Mutating an antibody Fv against a heavy-metal-associated domain

The starting design was an antibody Fv set against the helices and strands of a heavy-metal-associated domain-containing protein from Pseudoflavonifractor. All structures and binding effects described here were predicted by computation, and none was measured in an experiment.

Target sequence: MDSQHAYFSIANLNGTRGAAQIMQQLNTTPGVLSVQVSIRRQQVAVQYDASGIQQPQIRQKLSDMGYQSSTALSF

Starting design: VH: QVQLQQSGPGLVKPSQTLSLTCGISGDSIDFGNAKWNWLRQSPSRGLEWLGRTFPRYPGGNDYAVSMKSRITINPDTSRNQFSLQLNSVTPEDTAVYYCARVNVGVVDDIVEGIDVWGRGTLVTVSS VL: QSVLTQPPSASGTPGQRVTISCSGSSSNIDAAFVNWYQQVPGKPPKLLIYYNDERPSGVSDRFSGSKSGTSASLAISGLQSEDEADYYCEALTSPTFNYVFGGGTKLTVL

Predicted complex (target, then binder):
């Protein structure tokens, strides 16, 4: 297990419902361990097992939900 | 619907290992729609999260930073249960211990809330 | 000491509205959803509010939650004697992803 953290800035996060959808989709993705979403900051924090998933795959999941993302320095 | 049945001794001597087991009915520990947690509650420290297991995925065990050196949470998928072991206990570990479920399912369900709790087991650490 | 700060007690009379505050930091409340739990003496906690302001099925709409910045609030309207309980706030921490709780607020219905 190779636990890593990644932070993503995203655009157009629509309140609690959008945040909940991101959390549920990412939390059910193999290799994702935990997810936090800040509506105010428009950011997603992901704890993941790097041996099971990588950041491009996490960003693809966000893109599949309709969110453009970029890597953030901190949450 | 989902119910948690806790078992284990209520008295443990200092320096020994506290061991508890949580049985699950109405759900399966390896469906991947929930994370399975241990917490405790004492008058002096209130509610504390101890850790969790998510055995469907590699790296699904995670422990509170304060507990990492002493704690192990083990899933037993064949018996549909999970356990807590806390090593080197002191009287400060006296508390009511709870096992609990956190749902990570679809949008219309509760997510990341602790939605099912066991009824609790008082564990006293005393000589 | 709890990571999140709640008043140790609150009180109200039947029919009134009571609020319970929960204060945290940029690494917990501001970074994550806040959940609330009700605990009646002798029983385990029960999830009362999740995602800052959502109610599980079976929880009265007299209970509502809100969050602003590093603070959250639970409101109970139309106070009833059975609302007498302990109330706890909870959030995940960043970047450790630990659950942290408030110290609890004992609500007395006068």

Binder residues carry the prefix H: (heavy chain) or L: (light chain), and residues without a prefix belong to the target. Numbering is sequential along each chain.

On the target's helical side, CDR-H3 reached Met23, Gln24 and Asn27, while L:Phe33 and L:Tyr51 lay against the stretch from Thr16 to Met23. On the strands, L:Phe97 covered a patch around Ser34 and Ala45, L:Leu92 held Gln36, and H:Lys35 and H:Arg52 hydrogen-bonded to the Leu33 backbone and to Ser34, respectively. Toward the edges, H:Tyr57 rested on Pro30 and L:Asp30 formed salt bridges with Arg40 and Arg41.

Step 1. L:D30E/L:F97P was predicted to impair binding relative to the starting design. L:Asp30, in CDR-L1, had paired with Arg40 and Arg41, and L:Phe97, in CDR-L3, had covered His5, Ser34 to Gln36 and Ala45 to Gln47. The variant could not be placed reliably on the target. Glutamate keeps the charge at a longer reach, whereas proline gives up a broad aromatic face and constrains the backbone. The proline seemed the likelier cause, although the two were not separated.

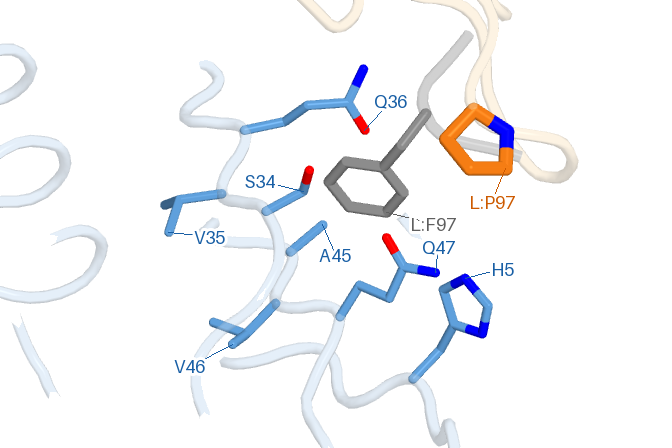
L:F97P laid onto the earlier pose near His5, Ser34 to Gln36 and Ala45 to Gln47, with the old side chain gray, the new one orange and target residues blue. Throughout, dashed lines are the polar contacts of just the one model drawn; the text follows the consensus of the predictions, so the two can differ.

Step 2. The H:G105L/L:S94A variant looked, in the prediction, like a worse binder than the running best. H:Gly105, in CDR-H3, had hydrogen-bonded to Gln24 through its backbone, while L:Ser94, in CDR-L3, had only grazed Gln36 and Phe75. No dependable pose emerged. Leucine may have crowded the loop or disfavored a bend that glycine allows, but the loss of the serine hydroxyl could also have contributed.

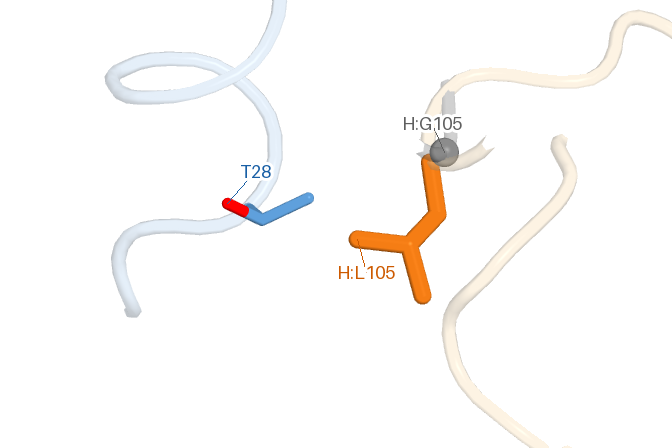
H:G105L laid onto the earlier pose, with the target's Thr28.

Step 3. After H:V107K, the binder was predicted to bind tighter, and this variant became the running best. H:Val107, in CDR-H3, had packed against helical Gln24 and made a backbone hydrogen bond to it, whereas the lysine only brushed that residue. The contacts therefore did not explain the gain. A flexible, charged side chain may simply have suited a partly exposed position next to the loop's own aspartates.

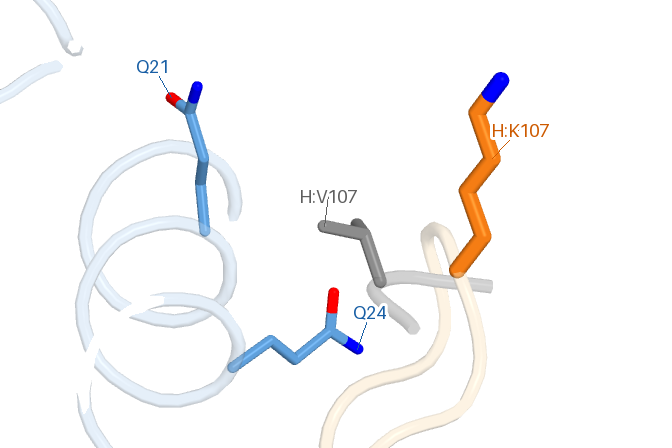
H:V107K beside the target's Gln21 and Gln24.

Step 4. When L:F33L was introduced, the modelled complex was weaker. The CDR-L1 phenylalanine had packed against Ala19 and Met23 on the helix and Ile39 in a loop. Leucine made only glancing contact with Gln36, Val37, Ser38 and Phe75. Also lost were the H:Val106 backbone bond to Gln24 and the packing of L:Ala32 on Gln36 and L:Tyr51 on Thr16. In this setting, the smaller side chain apparently failed to settle into the hydrophobic patch.

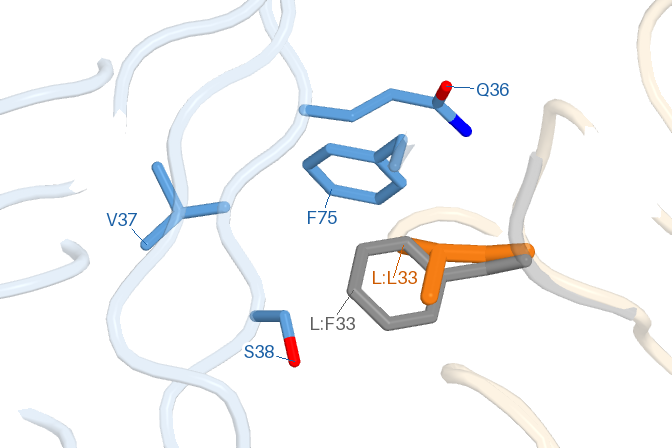
L:F33L with the old binder laid onto the new pose, near Gln36, Val37, Ser38 and Phe75.

Step 5. With H:Y57W/H:G105E, the binder was predicted to hold the target far less tightly. H:Tyr57, in CDR-H2, had rested on the Pro30 and Gly31 loop, while H:Gly105 no longer had a stable contact of its own. The variant found no convincing placement. Tryptophan is bulkier than tyrosine and lacks its hydroxyl, and glutamate adds charge to an already acidic CDR-H3. Either could have been responsible, though this second setback involving H:Gly105 was consistent with a need for glycine there.

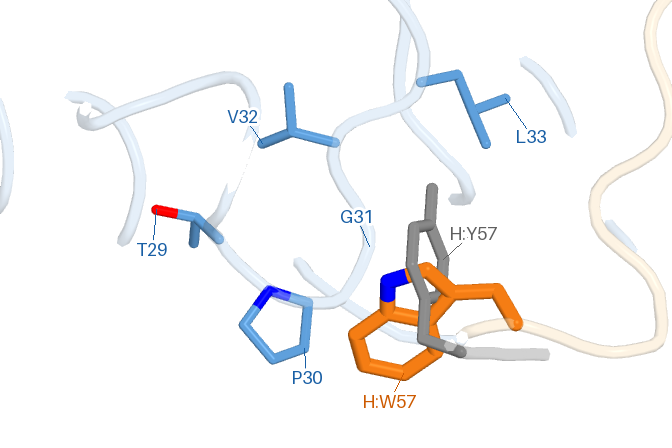
H:Y57W laid onto the earlier pose, beside target residues Thr29 to Leu33.

Step 6. As for H:V106I, the binder ended up with about the same predicted binding as before, and the mutation was not kept. The CDR-H3 valine had made a backbone hydrogen bond to Gln24, which isoleucine approached only lightly. Both side chains are branched and hydrophobic, and neither the extra carbon nor that bond seemed to matter much.

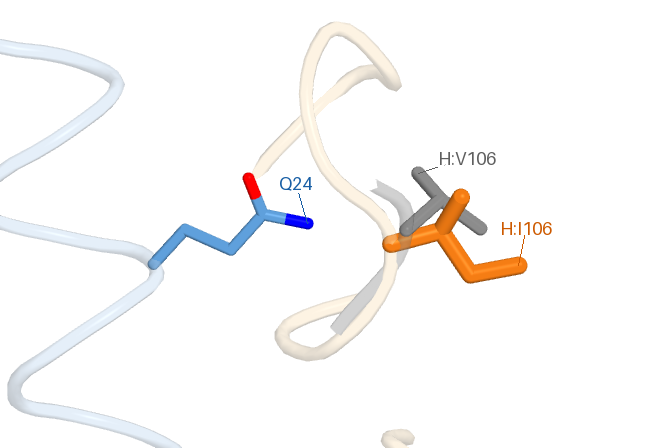
H:V106I beside the target's Gln24.

Step 7. H:N61V/L:F97Q was predicted to impair binding severely. H:Asn61, in CDR-H2, had scarcely reached Met1, whereas L:Phe97 had lain across Ser34 to Gln36 and Ala45 to Gln47. The model gave no trustworthy pose. A flexible, polar glutamine is a poor substitute for a flat ring on a strand surface, which made it the more plausible cause, although this pair alone could not establish that.

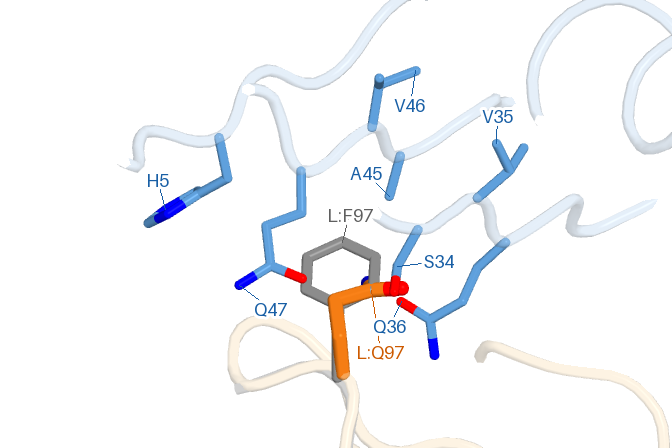
L:F97Q laid onto the earlier pose, near His5, Ser34 to Gln36 and Ala45 to Gln47.

Step 8. The H:Y57P/L:D30E variant looked like a far worse binder than the running best in the model. It altered both the ring lying on Pro30 and Gly31 and the acid paired with Arg40 and Arg41, and its position on the target was left uncertain. Proline could have reshaped CDR-H2 as well as removing the ring, and glutamate could have misplaced the charge. Both mutations might have contributed.

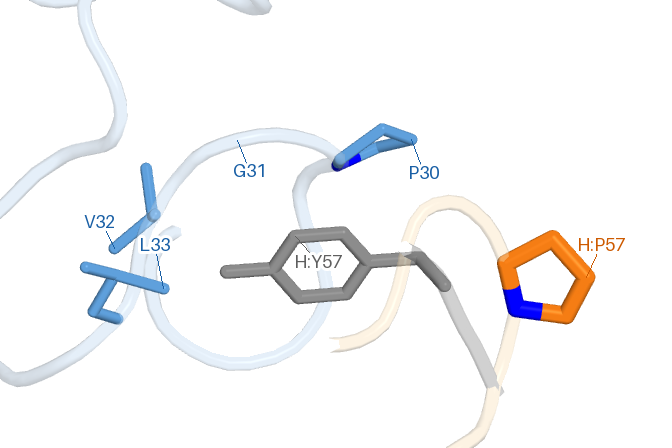
H:Y57P laid onto the earlier pose, beside Pro30, Gly31, Val32 and Leu33.

Step 9. After L:D30G/L:F97P, the binder was expected to bind more loosely. Glycine made no lasting contact where the aspartate had bridged to Arg40 and Arg41. The proline packed on Met1 and Leu33 instead of the strand patch that phenylalanine had covered, and the binder adopted a different pose. Together, these two positions appeared to help set its orientation.

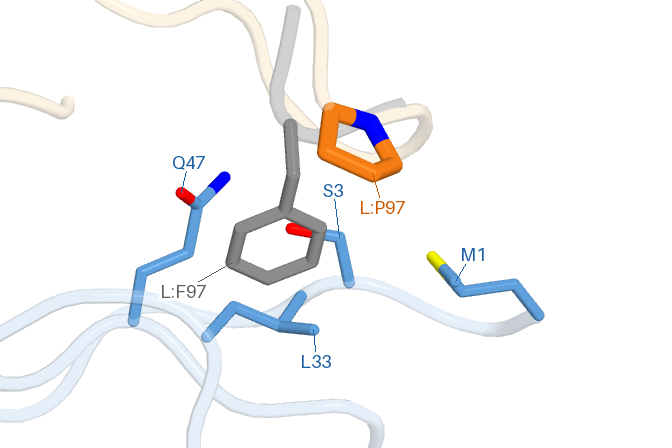
L:F97P with the old binder laid onto the new pose, near Met1, Ser3, Leu33 and Gln47.

Step 10. When H:R52G was introduced, the predicted complex was much weaker, with no well-defined pose. The CDR-H2 arginine had hydrogen-bonded to Ser34 and to the backbone of Leu33. Its long side chain can donate hydrogen bonds to exposed strand oxygens, which glycine has no side chain to reach. This lone mutation pointed directly to H:Arg52, though lost support within the antibody may also have played a part.

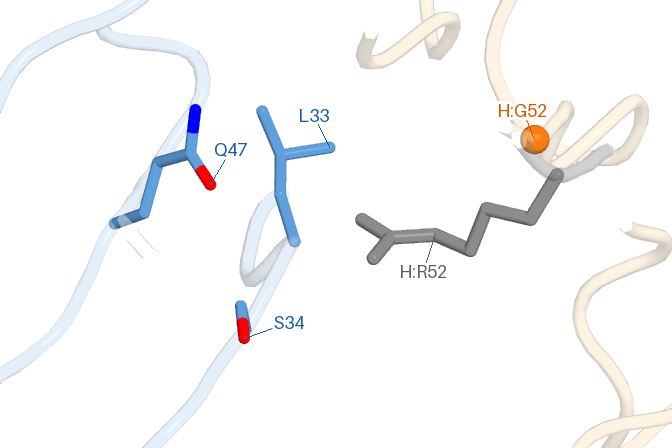
H:R52G near the target's Leu33, Ser34 and Gln47.

Step 11. With L:F33L/L:S94T, the binder appeared in the model to bind more tightly, and both mutations were carried forward. In place of the phenylalanine's contacts with Ala19, Met23 and Ile39, leucine packed on Gln36 and Ile39 and made a backbone hydrogen bond to Gln36. Threonine packed on Phe75, which serine had only skimmed along with Tyr7 and Gln36. L:Glu54 gained contact with Thr16, while H:Val106 lost its bond to Gln24 and L:Phe97 released Val35 and Gln36. Since L:F33L alone had done worse on the same background in step 4, the threonine made the difference, perhaps by seating CDR-L3 with its added methyl group. Whether it would have helped without the leucine was not tested.

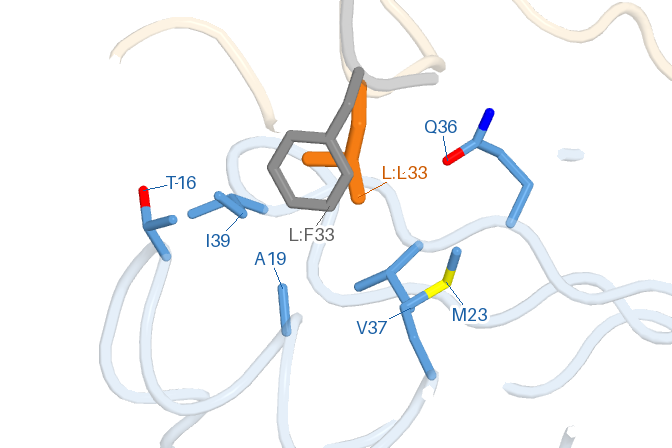
L:F33L among the target's Thr16, Ala19, Met23, Gln36, Val37 and Ile39.

Step 12. As for H:N61V, the binder ended up with far better predicted binding and became the running best. Neither asparagine nor valine had a steady contact with the target, so the effect was presumably indirect, perhaps through valine's preference for an extended backbone at the base of CDR-H2. H:Asn33 gained a hydrogen bond to the Asn27 backbone, L:Leu33 reached Ala19, and L:Phe97 regained Val35. Meanwhile H:Tyr57 left Pro30 and L:Glu54 left Thr16. The result cast more suspicion on L:F97Q in step 7, although the background had since changed.

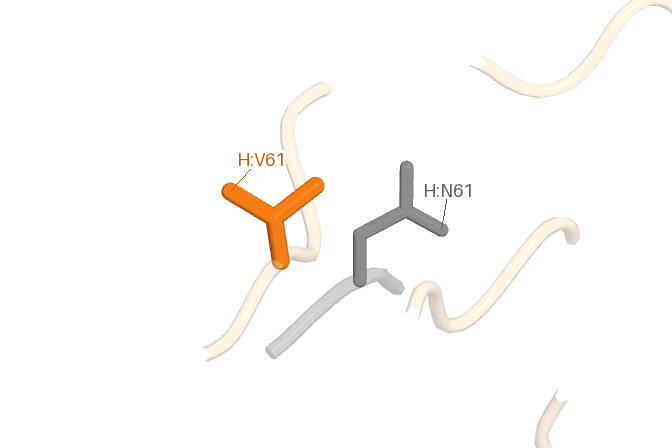
H:N61V, with no target residue close enough to be drawn.

Step 13. L:E54Y/L:P95T was predicted to improve binding, and the pair was kept. In CDR-L2, tyrosine packed on helical Thr16 and Ala20, where glutamate had hardly reached Thr16. In CDR-L3, threonine gave up the proline's packing on His5 and only brushed His5 and Tyr7. L:Asp53 gained a hydrogen bond to Thr16. L:Ala31 left Phe75 to pack on Arg41 and form a backbone bond with Ser38, and L:Phe97 lost Val35. A ring lying over small helical side chains was an attractive explanation, but a more flexible CDR-L3 could also have helped.

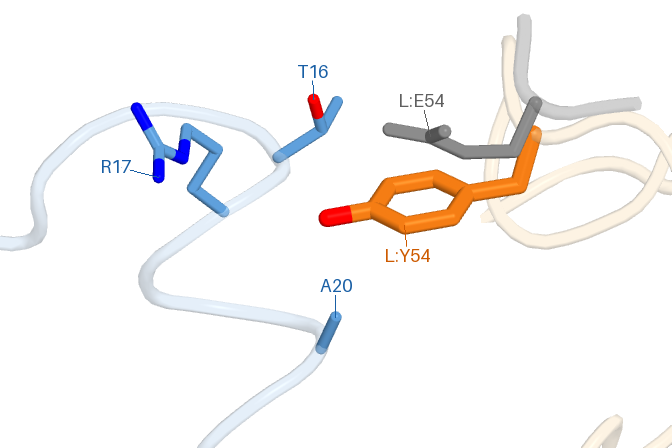
L:E54Y beside the target's Thr16, Arg17 and Ala20.

Step 14. The L:L33Y variant looked like a worse binder than the running best when modelled. Leucine had packed on Ala19, Met23 and Val37 and bonded to Gln36 through its backbone, whereas tyrosine packed only on Gln36 and the pose shifted. New hydrogen bonds joined H:Lys35 to Asn27 and H:Tyr57 to Asp49, and H:Ile110 met Thr16. However, the bonds from H:Asn33 to Asn27 and H:Tyr57 to Gly31 disappeared, as did L:Ala31 packing on Arg41. Phenylalanine had fitted earlier, so the likely problem was the hydroxyl in a nonpolar site, or a site that had since closed around leucine.

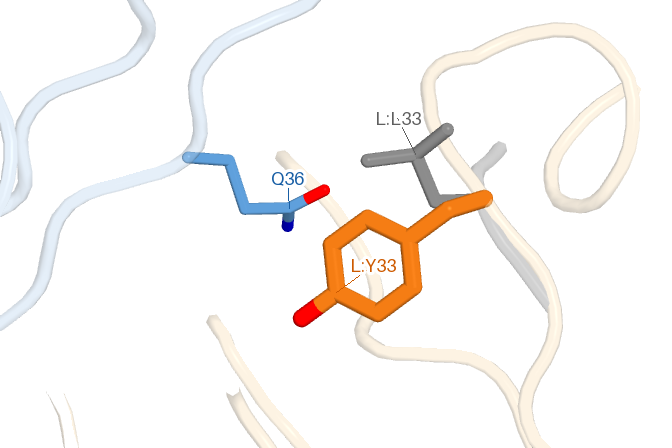
L:L33Y with the old binder laid onto the new pose, beside Gln36.

Step 15. After L:L92S, the binder was predicted to bind more loosely. The CDR-L3 leucine had held Gln36 through a backbone hydrogen bond, and serine both hydrogen-bonded to that residue and packed against it. L:Phe97 gained Val35 and Gln36, but L:Ala31 lost Ser38 and Arg41, and L:Leu33 lost Val37. The leucine's bulk may have been supporting neighboring CDR-L1, a role that a small polar side chain could not fill.

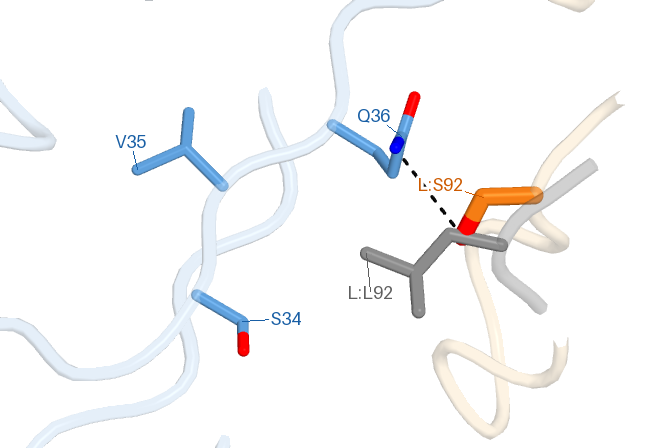
L:L92S near the target's Ser34, Val35 and Gln36.

Step 16. When L:D53G was introduced, the complex was predicted to be essentially no different, and the aspartate stayed. It had packed against and hydrogen-bonded to Thr16 from CDR-L2, while glycine had no persistent contact. A hydrogen bond at the rim of an interface competes with water, which may explain why this one was dispensable.

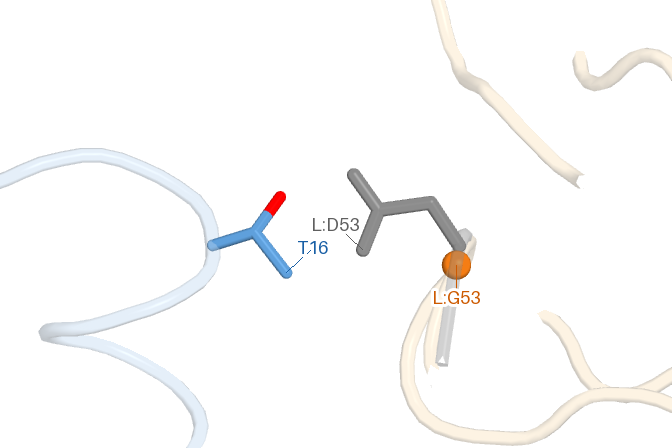
L:D53G beside the target's Thr16.

The best design overall was that of step 13, carrying H:N61V/H:V107K/L:F33L/L:E54Y/L:S94T/L:P95T. It was predicted to bind far better than the starting design, and its modelled interface was confident.

Final design: VH: QVQLQQSGPGLVKPSQTLSLTCGISGDSIDFGNAKWNWLRQSPSRGLEWLGRTFPRYPGGVDYAVSMKSRITINPDTSRNQFSLQLNSVTPEDTAVYYCARVNVGVKDDIVEGIDVWGRGTLVTVSS VL: QSVLTQPPSASGTPGQRVTISCSGSSSNIDAALVNWYQQVPGKPPKLLIYYNDYRPSGVSDRFSGSKSGTSASLAISGLQSEDEADYYCEALTTTTFNYVFGGGTKLTVL

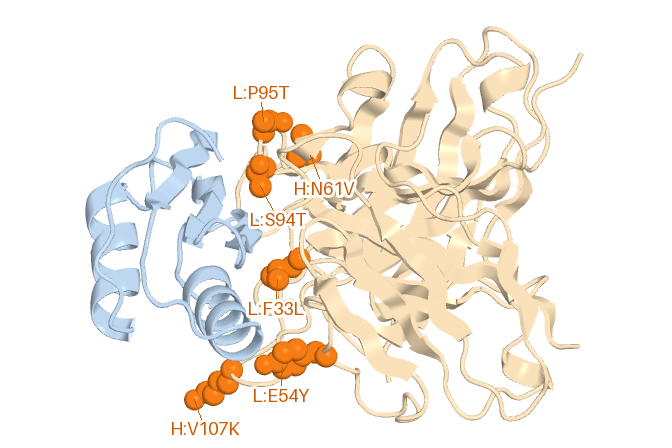
The whole final complex, with the target pale blue, the binder pale orange and the side chains that differ from the start as orange spheres.

Overall, the predictions favored a binder spanning both the helix and the strands of this target. On the helix, they favored a nonpolar side chain against Ala19 and Met23, supplied by L:Leu33 when accompanied by L:Thr94 at Phe75. The rings of L:Tyr51 and L:Tyr54 covered the neighboring surface from Thr16 to Met23. On the strands, the favored arrangement had aromatic L:Phe97 over Ser34 and Ala45 to Gln47, with backbone hydrogen bonds to Gln36 from L:Leu33 and bulky L:Leu92. Hydrogen-bond donors suited Leu33 and Ser34, where H:Arg52 mattered when tested and H:Lys35 made the bonds in the final model. At the edges, the final design kept aromatic H:Tyr57 by Gly31 and acidic L:Asp30 at Arg41. H:Val61 and H:Lys107 were favored despite little or no direct contact.

The predictions argued against glycine at H:52, tyrosine at L:33, leucine there without L:Thr94, and serine at L:92. They also discouraged replacing L:Phe97, L:Asp30, H:Tyr57 or H:Gly105, although these were only ever changed in pairs. The modest changes tried at H:106 and L:53 made little predicted difference.